# Reading a minibinder interface on an Actinomycetes phage-related protein

A methionine sat in the middle of this site, offering a flexible, greasy side chain on a helix that also carried several charges. It belonged to the target, a phage-related protein from Actinomycetes, which was paired with a 63-residue minibinder. No measurements entered this account: every structure and outcome was predicted.

Target sequence: MGDAWTVIVSPEVADWYRGLKPADRRLVDKMLDMLRALGNQLRMPHSKSLGDGLFELRFSIQQATIAQRITYTFQPQQRIITLTTFRKTKNNERQEVTRARQAKADYEKEIES

Starting binder: MSRREREAERHRRAAARELAADFGPRVGYSLLVEIEDPAVLRSVLRNVREIFGPGRRSASIFQ

Here is the predicted structure of the unmutated complex.
């Protein structure tokens, strides 16, 4: 167990994952394992800071035809909380980042109570 | 290069080989080269061995 990071999968990410073909599930497993191993040391091109403690994990699925993102944030005790997932298109980043910030805020409010 | 630096580089290369099976050799090494703090590097190298080393496979998010 040691120093590995704990990745907590949100309902949205879990539901999306369950719909993936086996090859894509294996790829997502590898990307999450990369995040478990490197945690806050993971950088571009695999992770990008979106500001205010929000990050996105970056990869491609369906034989590299779909640019996929999983958003996440850090919590104490080396925990990584996944939030949303989306397919990156030309014009959806602003909307998806806003949605992820709301999911982060909702999560933080829930654990405060 | 000091003895500590040579040892760290050997460990970095070994961990990069573990990652290369999943991501290719260039990606595996690049993930580790920017880690400058020796304590952080040791932690990451330990994690890589546990998660990607022999007898360990990528797991489903539900296992």
């Amino acid at each position: 167990m040691g120093d590995a990071w704990t990745v907590i999968v949100s309902p949205e990410v879990a539901d999306w994952y369950r719909g993936l073909k086996p090859a894509d599930r294996r790829l997502v497993d590898k990307m999450l394992d990369m995040l478990r191993a490197l945690g806050n040391q993971l950088r571009m091109p695999h992770s990008k800071s979106l500001g205010d403690g929000l990050f996105e994990l970056r990869f491609s699925i369906q034989q590299a035809t779909i640019a996929q993102r999983i958003t996440y944030t850090f919590q104490p005790q080396q925990r990584i909380i996944t939030l949303t997932t989306f397919r990156k298109t030309k014009n959806n980043e602003r909307q998806e980042v806003t949605r992820a910030r709301q999911a982060k805020a909702d999560y933080e409010k829930e654990i405060e109570s | 290069m000091s003895r500590r630096e040579r040892e760290a580089e050997r460990h970095r290369r070994a961990a990069a080989r573990e990652l290369a099976a999943d991501f290719g050799p260039r990606v595996g090494y690049s993930l580790l080269v920017e880690i400058e703090d020796p304590a952080v590097l040791r932690s990451v190298l330990r994690n890589v061995r546990e998660i990607f080393g022999p007898g360990r496979r990528s797991a489903s998010i539900f296992q």

Binder Phe23, Leu31 and Phe52, one from each helix, surrounded that methionine, target Met34. The binder's C-terminal tail reached a second patch around target Tyr17. Each candidate was made by editing the template, meaning the best binder up to that point.

## Around target Asp33 and Met34

The first candidate changed serine 58 to asparagine, in the tail, where the serine had hydrogen-bonded to target Asp33. In the prediction, it seemed to bind far less strongly than the template. No reliable pose emerged, and the edit was dropped. Perhaps the longer amide could not fit where the small hydroxyl had.

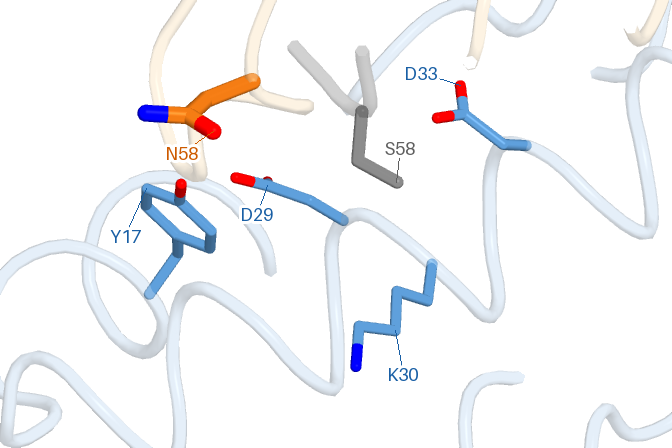
Serine 58 (gray) to asparagine (orange), overlaid on the template's pose, with target Tyr17, Asp29, Lys30 and Asp33 (blue). Each close-up shows one of several predicted models, with close polar atoms joined by dashes; the text goes by what most predictions agree on, which may be fewer bonds.

Next came valine 40 to leucine with phenylalanine 52 to lysine, both in helix 3. The valine had rested against target Gln41, and the ring against target Asp33 and Met34. The computed binding call was a loss, so the template stayed. Leu40 still met Gln41, but Lys52 only grazed Asp33. Contacts shifted elsewhere too: hydrogen bonds formed to target His46 and the Arg43 backbone, while the salt bridge from binder Asp22 to target Lys30 disappeared. Losing the ring over Met34 was a plausible cause, though the edits were not separated.

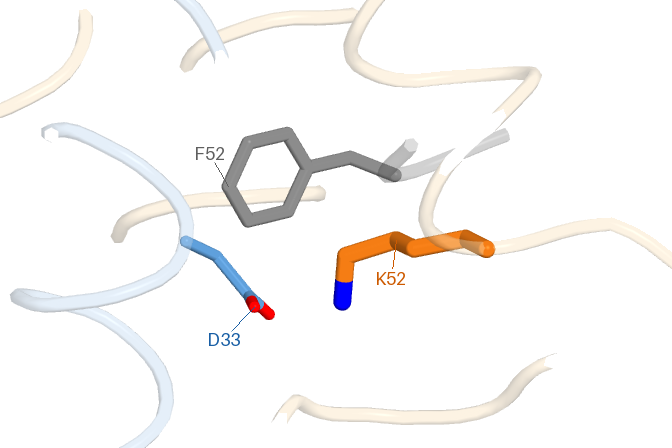
Phenylalanine 52 to lysine beside target Asp33, with the old binder overlaid on the new pose.

Phenylalanine 23 to isoleucine altered the helix 1 residue lying against target Lys30 and Met34. The modelled complex held together far less tightly than the template's. It had no dependable pose, and the edit was discarded. A shorter, branched side chain probably could not cover the methionine and the lysine's hydrocarbon stem as a flat ring did.

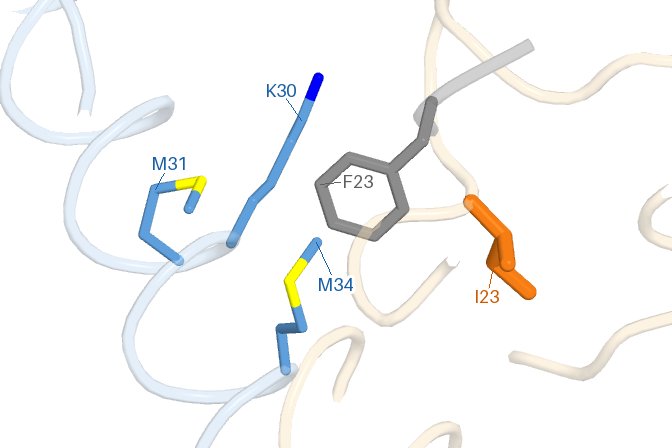
Phenylalanine 23 to isoleucine, overlaid on the template's pose, with target Lys30, Met31 and Met34.

## Helix 2 and the tail

Valine 33 to glutamate changed a helix 2 position with no lasting target contact. With this edit in place, the binder was predicted to bind far more tightly, and it became the template. Glu33 made no lasting contact either, so contacts did not explain the gain. Glutamate generally suits an exposed helix better than valine, which may have steadied the fold.

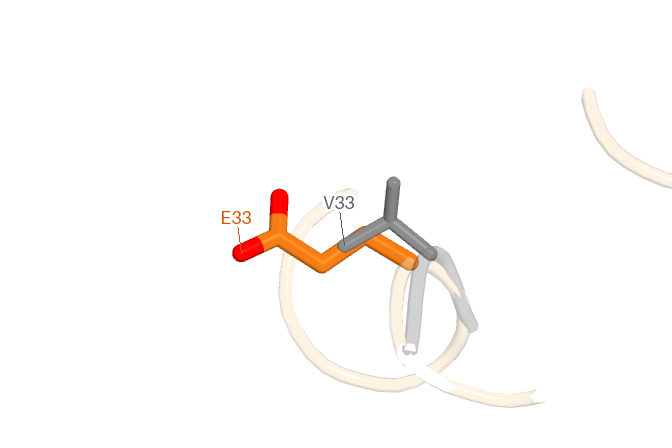
Valine 33 to glutamate, with no target residue near enough to draw.

Phenylalanine 62 to valine shortened a tail residue that had nestled among target Val9, Val13, Ala14, Tyr17 and Leu32. The prediction marked it as strongly affinity-reducing, and it was not kept. The binder could not be placed with confidence. Valine was presumably too small to span this broad hydrophobic patch.

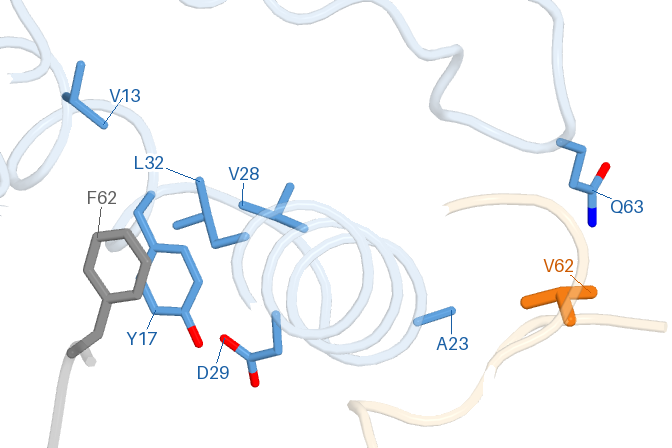
Phenylalanine 62 to valine, overlaid on the template's pose, with target residues including Val13, Tyr17, Val28 and Leu32.

Another candidate paired leucine 31 to tyrosine with serine 60 to glutamate. The leucine had touched target Met34 and His46, while the serine had hydrogen-bonded to target Asp29. This variant appeared, as modelled, to bind far more weakly, and was set aside without a trustworthy pose. Tyrosine could have crowded the methionine, or glutamate could have repelled the aspartate, but neither edit was tested alone.

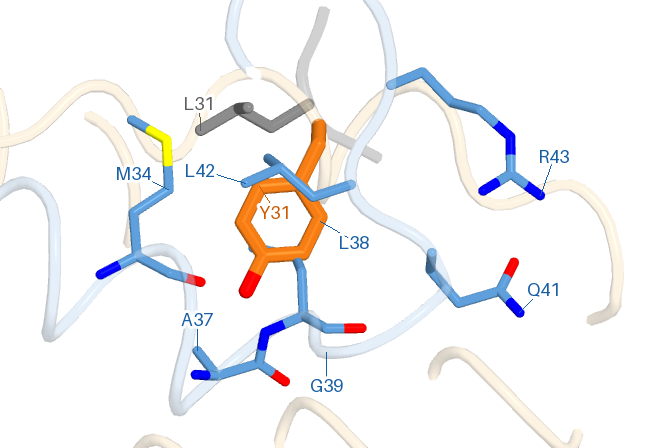
Leucine 31 to tyrosine, overlaid on the template's pose, with target residues including Met34, Leu38 and Gln41.

## The aromatic contacts

Phenylalanine 52 to tyrosine added a hydroxyl to the ring covering target Asp33 and Met34. The predicted result was a large loss, leaving the template unchanged. Tyr52 kept Asp33 but lost Met34, and binder Ser43 and Asn47 stopped packing against target Asp3. Accommodating the polar hydroxyl may have nudged helix 3 out of its preferred position.

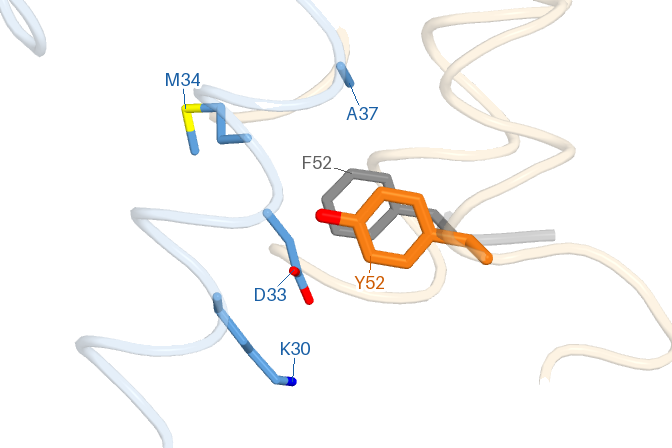
Phenylalanine 52 to tyrosine, with target Lys30, Asp33, Met34 and Ala37.

Arginine 46 to glutamate was combined with phenylalanine 62 to tryptophan. The helix 3 arginine had formed a salt bridge with target Asp3, and the phenylalanine had filled the patch by target Tyr17. The computed complex was much weaker than the template's, and both edits were dropped. No convincing pose remained to apportion blame. Charge reversal beside Asp3 and an oversized ring in the tail were both reasonable suspects.

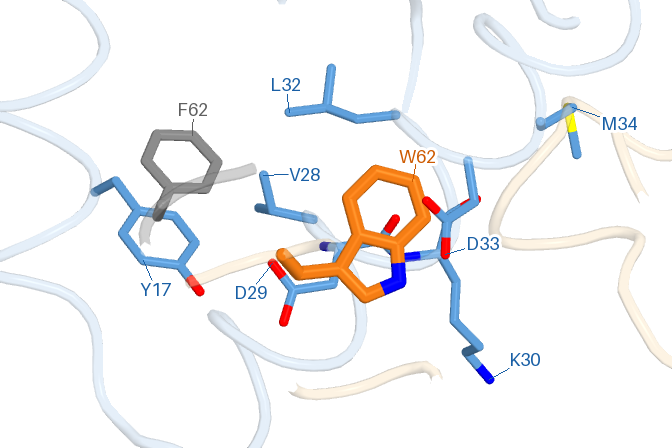
Phenylalanine 62 to tryptophan, overlaid on the template's pose, with target residues including Tyr17, Val28 and Leu32.

## The start of helix 2

Valine 27 to histidine replaced a residue that had only brushed target His46. Carrying it, the binder was expected to bind far more loosely, so valine stayed. The pose became uncertain. Such a faint contact hardly explained the loss; the larger, more polar ring may have disturbed the binder's own packing.

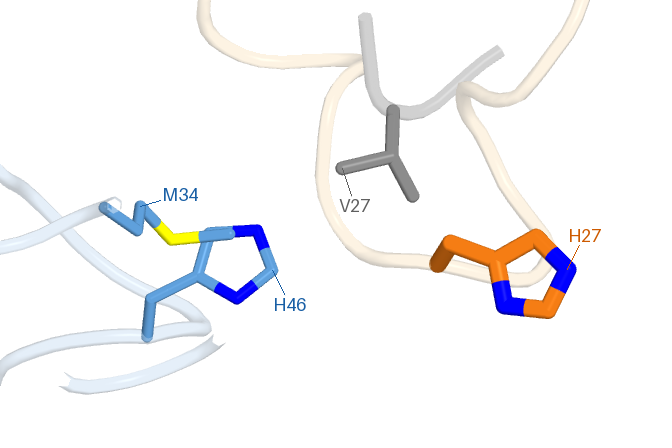
Valine 27 to histidine, overlaid on the template's pose, with target Met34 and His46.

Next door, glycine 28 to alanine added a methyl group at a position without steady target contact. This edit was predicted to be affinity-enhancing and joined Glu33 in the template. Ala28 also stayed clear of any persistent contact. Alanine favors helices much more than glycine does, so a better-ordered helix 2 was a likely reason.

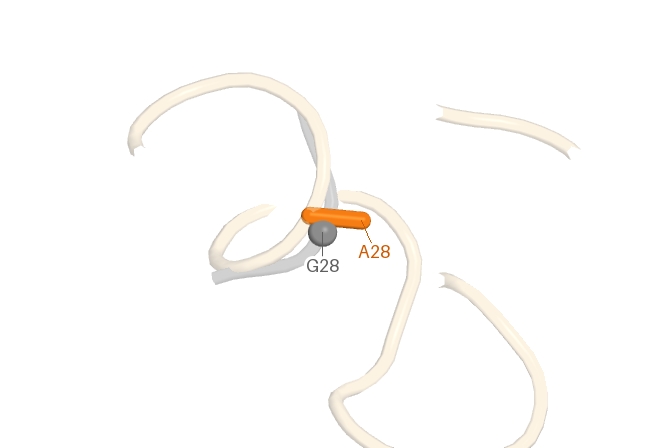
Glycine 28 to alanine, with no target residue near enough to draw.

## The hydrophobic patches

Phenylalanine 52 to isoleucine came with isoleucine 61 to methionine. The ring had covered target Asp33 and Met34, and the tail isoleucine had touched target Val9 and Leu32. The candidate looked far weaker than the template in the prediction and was rejected. Ile52 retained only Asp33, and Met61 only Val9. Each patch lost hydrophobic coverage, and either loss could have mattered.

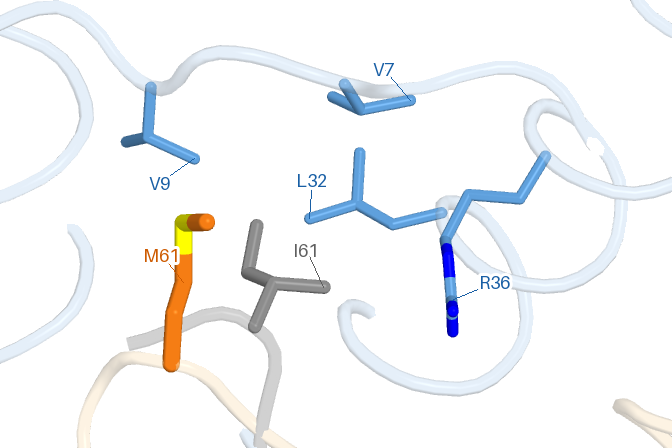
Isoleucine 61 to methionine, with target Val7, Val9, Leu32 and Arg36.

Phenylalanine 62 to valine was then tried on the Ala28 template, where the ring lay against target Val9, Ala14 and Tyr17. The computed call was again a large loss, and phenylalanine stayed. Once more there was no reliable pose, suggesting that the helix 2 edit had not relieved the need for this ring.

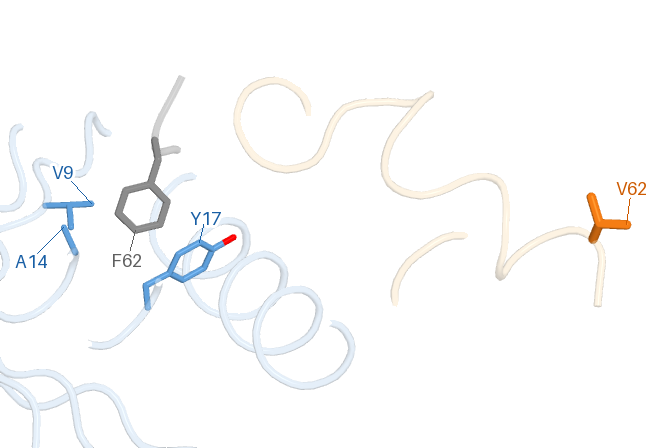
Phenylalanine 62 to valine, overlaid on the template's pose, with target Val9, Ala14 and Tyr17.

## Helix 1 and the edge at target Gln41

The next candidate carried glutamate 18 to leucine and valine 40 to threonine. The glutamate, in helix 1, had no regular target partner, while the valine had leaned on target Gln41. The modelled complex was tighter than the template's, and both edits were carried forward. Leu18 found no partner either, Thr40 kept Gln41, and binder Ile61 picked up target Val7 and Arg36. Leucine might have improved the binder's internal packing, but this candidate alone could not assign credit.

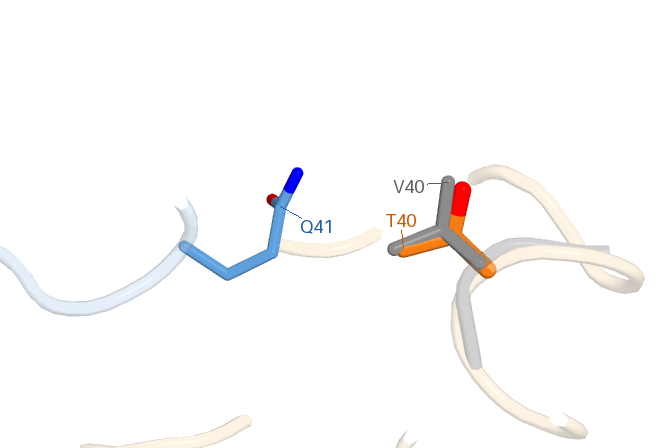
Valine 40 to threonine, with target Gln41.

Histidine 11 to leucine was paired with threonine 40 to valine. The helix 1 histidine had made no sustained target contact, and the threonine had touched target Gln41. With both edits, the binder was predicted to bind about as before, so the template stood. Leu11 gained no contact and Val40 still met Gln41. The similar shapes of valine and threonine probably made that exchange easy.

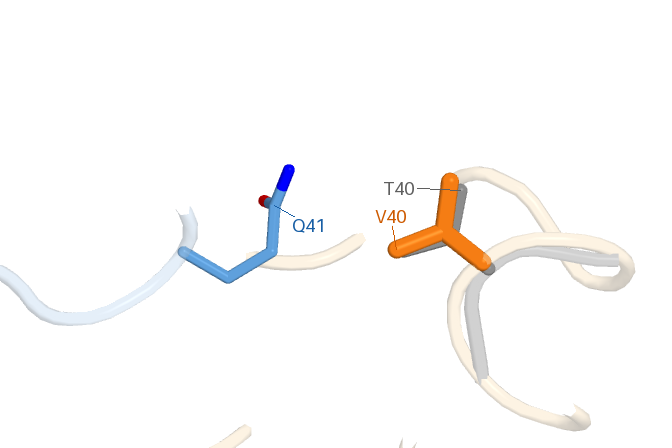
Threonine 40 to valine, with target Gln41.

## Along helix 3

Valine 44 to serine changed the residue resting on target Leu38. It was computed to be affinity-reducing and was not retained. Ser44 scarcely reached the leucine, consistent with a small polar side chain giving up a useful hydrophobic contact.

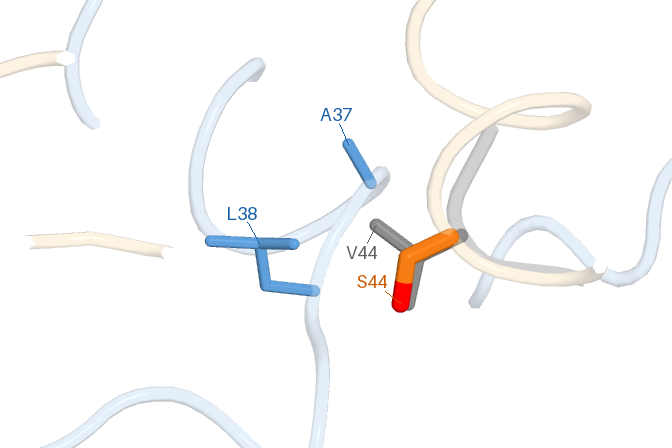
Valine 44 to serine, with target Ala37 and Leu38.

Isoleucine 51 to tyrosine accompanied phenylalanine 52 to tyrosine. The isoleucine had sat against target Asp33, Arg36 and Ala37, and the phenylalanine against Asp33 and Met34. By prediction, this variant seemed to bind far less strongly, and it was discarded. Yet those contacts survived, Tyr51 added target Ala4, and Tyr52 hydrogen-bonded to the target backbone at Lys30 and Met34. The contacts therefore did not explain the loss. Burying hydroxyls or fitting extra bulk may have cost more than the new bonds returned.

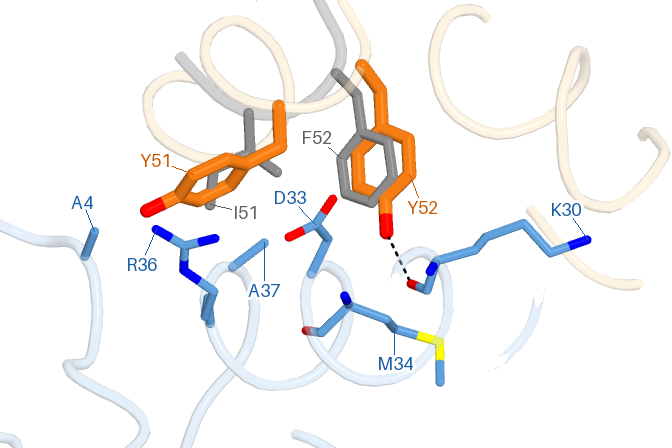
Isoleucine 51 and phenylalanine 52 each to tyrosine, with target Ala4, Lys30, Asp33, Met34, Arg36 and Ala37.

Threonine 40 to valine was then tested alone, at the contact with target Gln41. The predicted call was essentially no change, and the template kept threonine. Valine made the same contact, so the hydroxyl appeared dispensable. This pointed to Leu18 as the likelier source of the earlier paired gain.

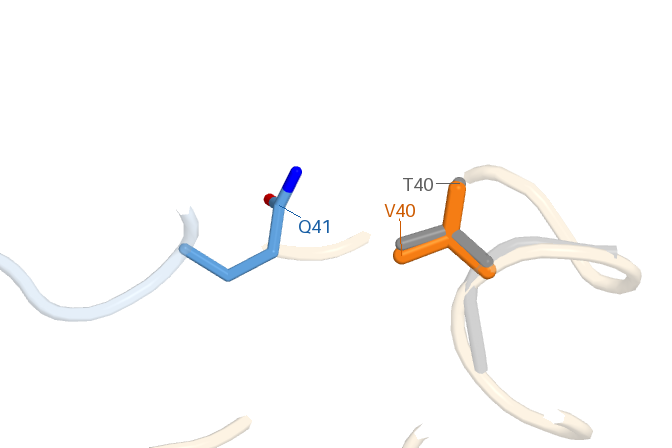
Threonine 40 to valine beside target Gln41.

Glutamate 50 to tryptophan came with isoleucine 61 to leucine. The glutamate had skimmed target Ala4, and the isoleucine had fitted against target Val7, Leu32 and Arg36. The computed complex was far looser than the template's, and neither edit was kept. Trp50 had no stable contact, while Leu61 moved to target Val9. The tail backbone gained hydrogen bonds to target Arg36 and Asp33, but binder Ser60 lost its bonds to target Tyr17 and Asp29, and binder Phe62 left target Val13. The tail had apparently settled less favorably, though either edit could have caused that.

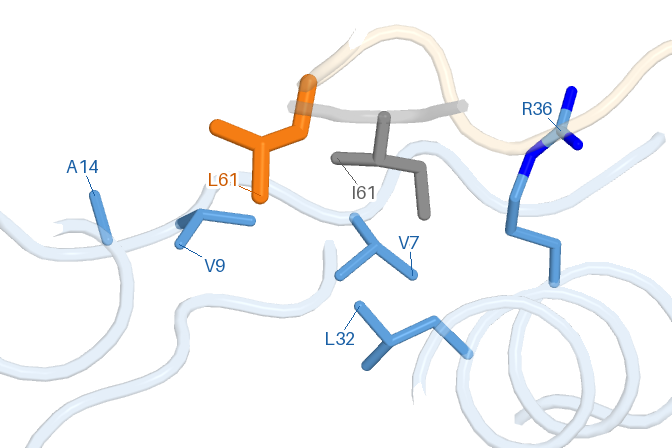
Isoleucine 61 to leucine, with target Val7, Val9, Ala14, Leu32 and Arg36.

## The loop beside target Arg43

Glutamate 34 to lysine reversed a charge in the loop after helix 2, where the glutamate had lightly touched target Arg43. With lysine there, the binder was expected to bind about as before, and the template was retained. Lys34 made no steady contact, suggesting that the original charge pairing had contributed little.

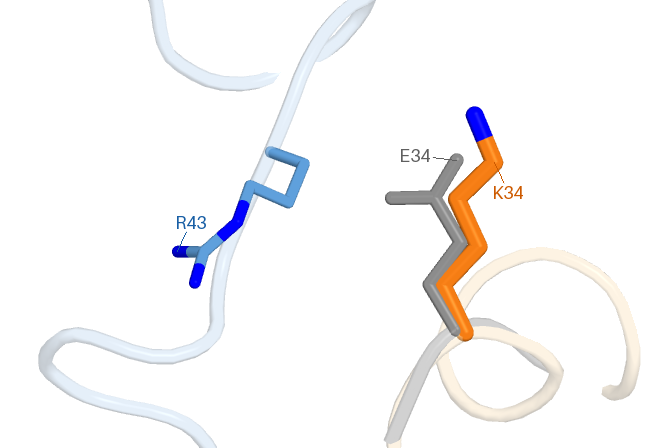
Glutamate 34 to lysine, with target Arg43.

## The whole interface

The best design combined glutamate 18 to leucine, glycine 28 to alanine, valine 33 to glutamate and valine 40 to threonine. It was predicted to bind far better than the starting binder, with a confidently modelled interface.

Final binder: MSRREREAERHRRAAARLLAADFGPRVAYSLLEEIEDPATLRSVLRNVREIFGPGRRSASIFQ

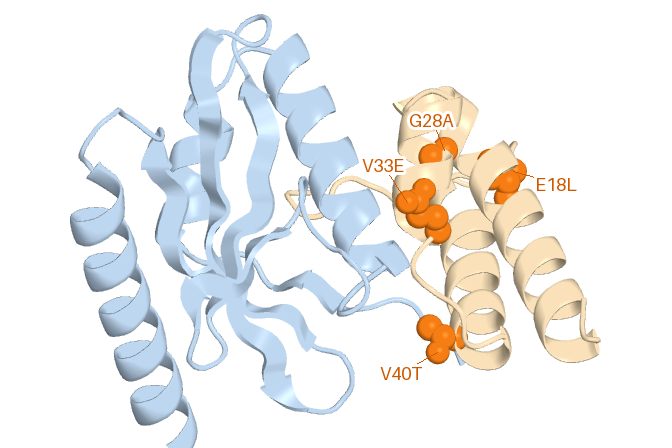
The final complex, with the target pale blue, the binder pale orange and side chains that differ from the start as orange spheres.

The predictions favored closely fitted hydrophobic side chains on both target patches. Around target Met34 and Leu38, that meant binder Phe23 and Phe52, with aliphatic Leu31, Val44 and Ile51 alongside. Around target Tyr17 and Leu32, it meant binder Ile61 and Phe62. Single edits supported the phenylalanines and Val44 directly; the others were changed only in pairs.

Polar contacts framed these patches. Binder Ser43 and Arg46 engaged target Asp3, binder Asn47 bonded to the target backbone, and binder Ser60 bonded to target Tyr17 and Asp29, although none was tested alone. Serine was also favored over asparagine at binder position 58, while positions 34 and 40 tolerated lysine and valine, respectively.

The predicted gains seemed to come from binder positions outside the contact surface, plausibly by supporting the fold. At the interface, the predictions argued against shrinking the aromatic anchors, adding polarity at binder positions 44 and 52, putting histidine at 27 and, less certainly, placing acidic side chains opposite target Asp3 or Asp29.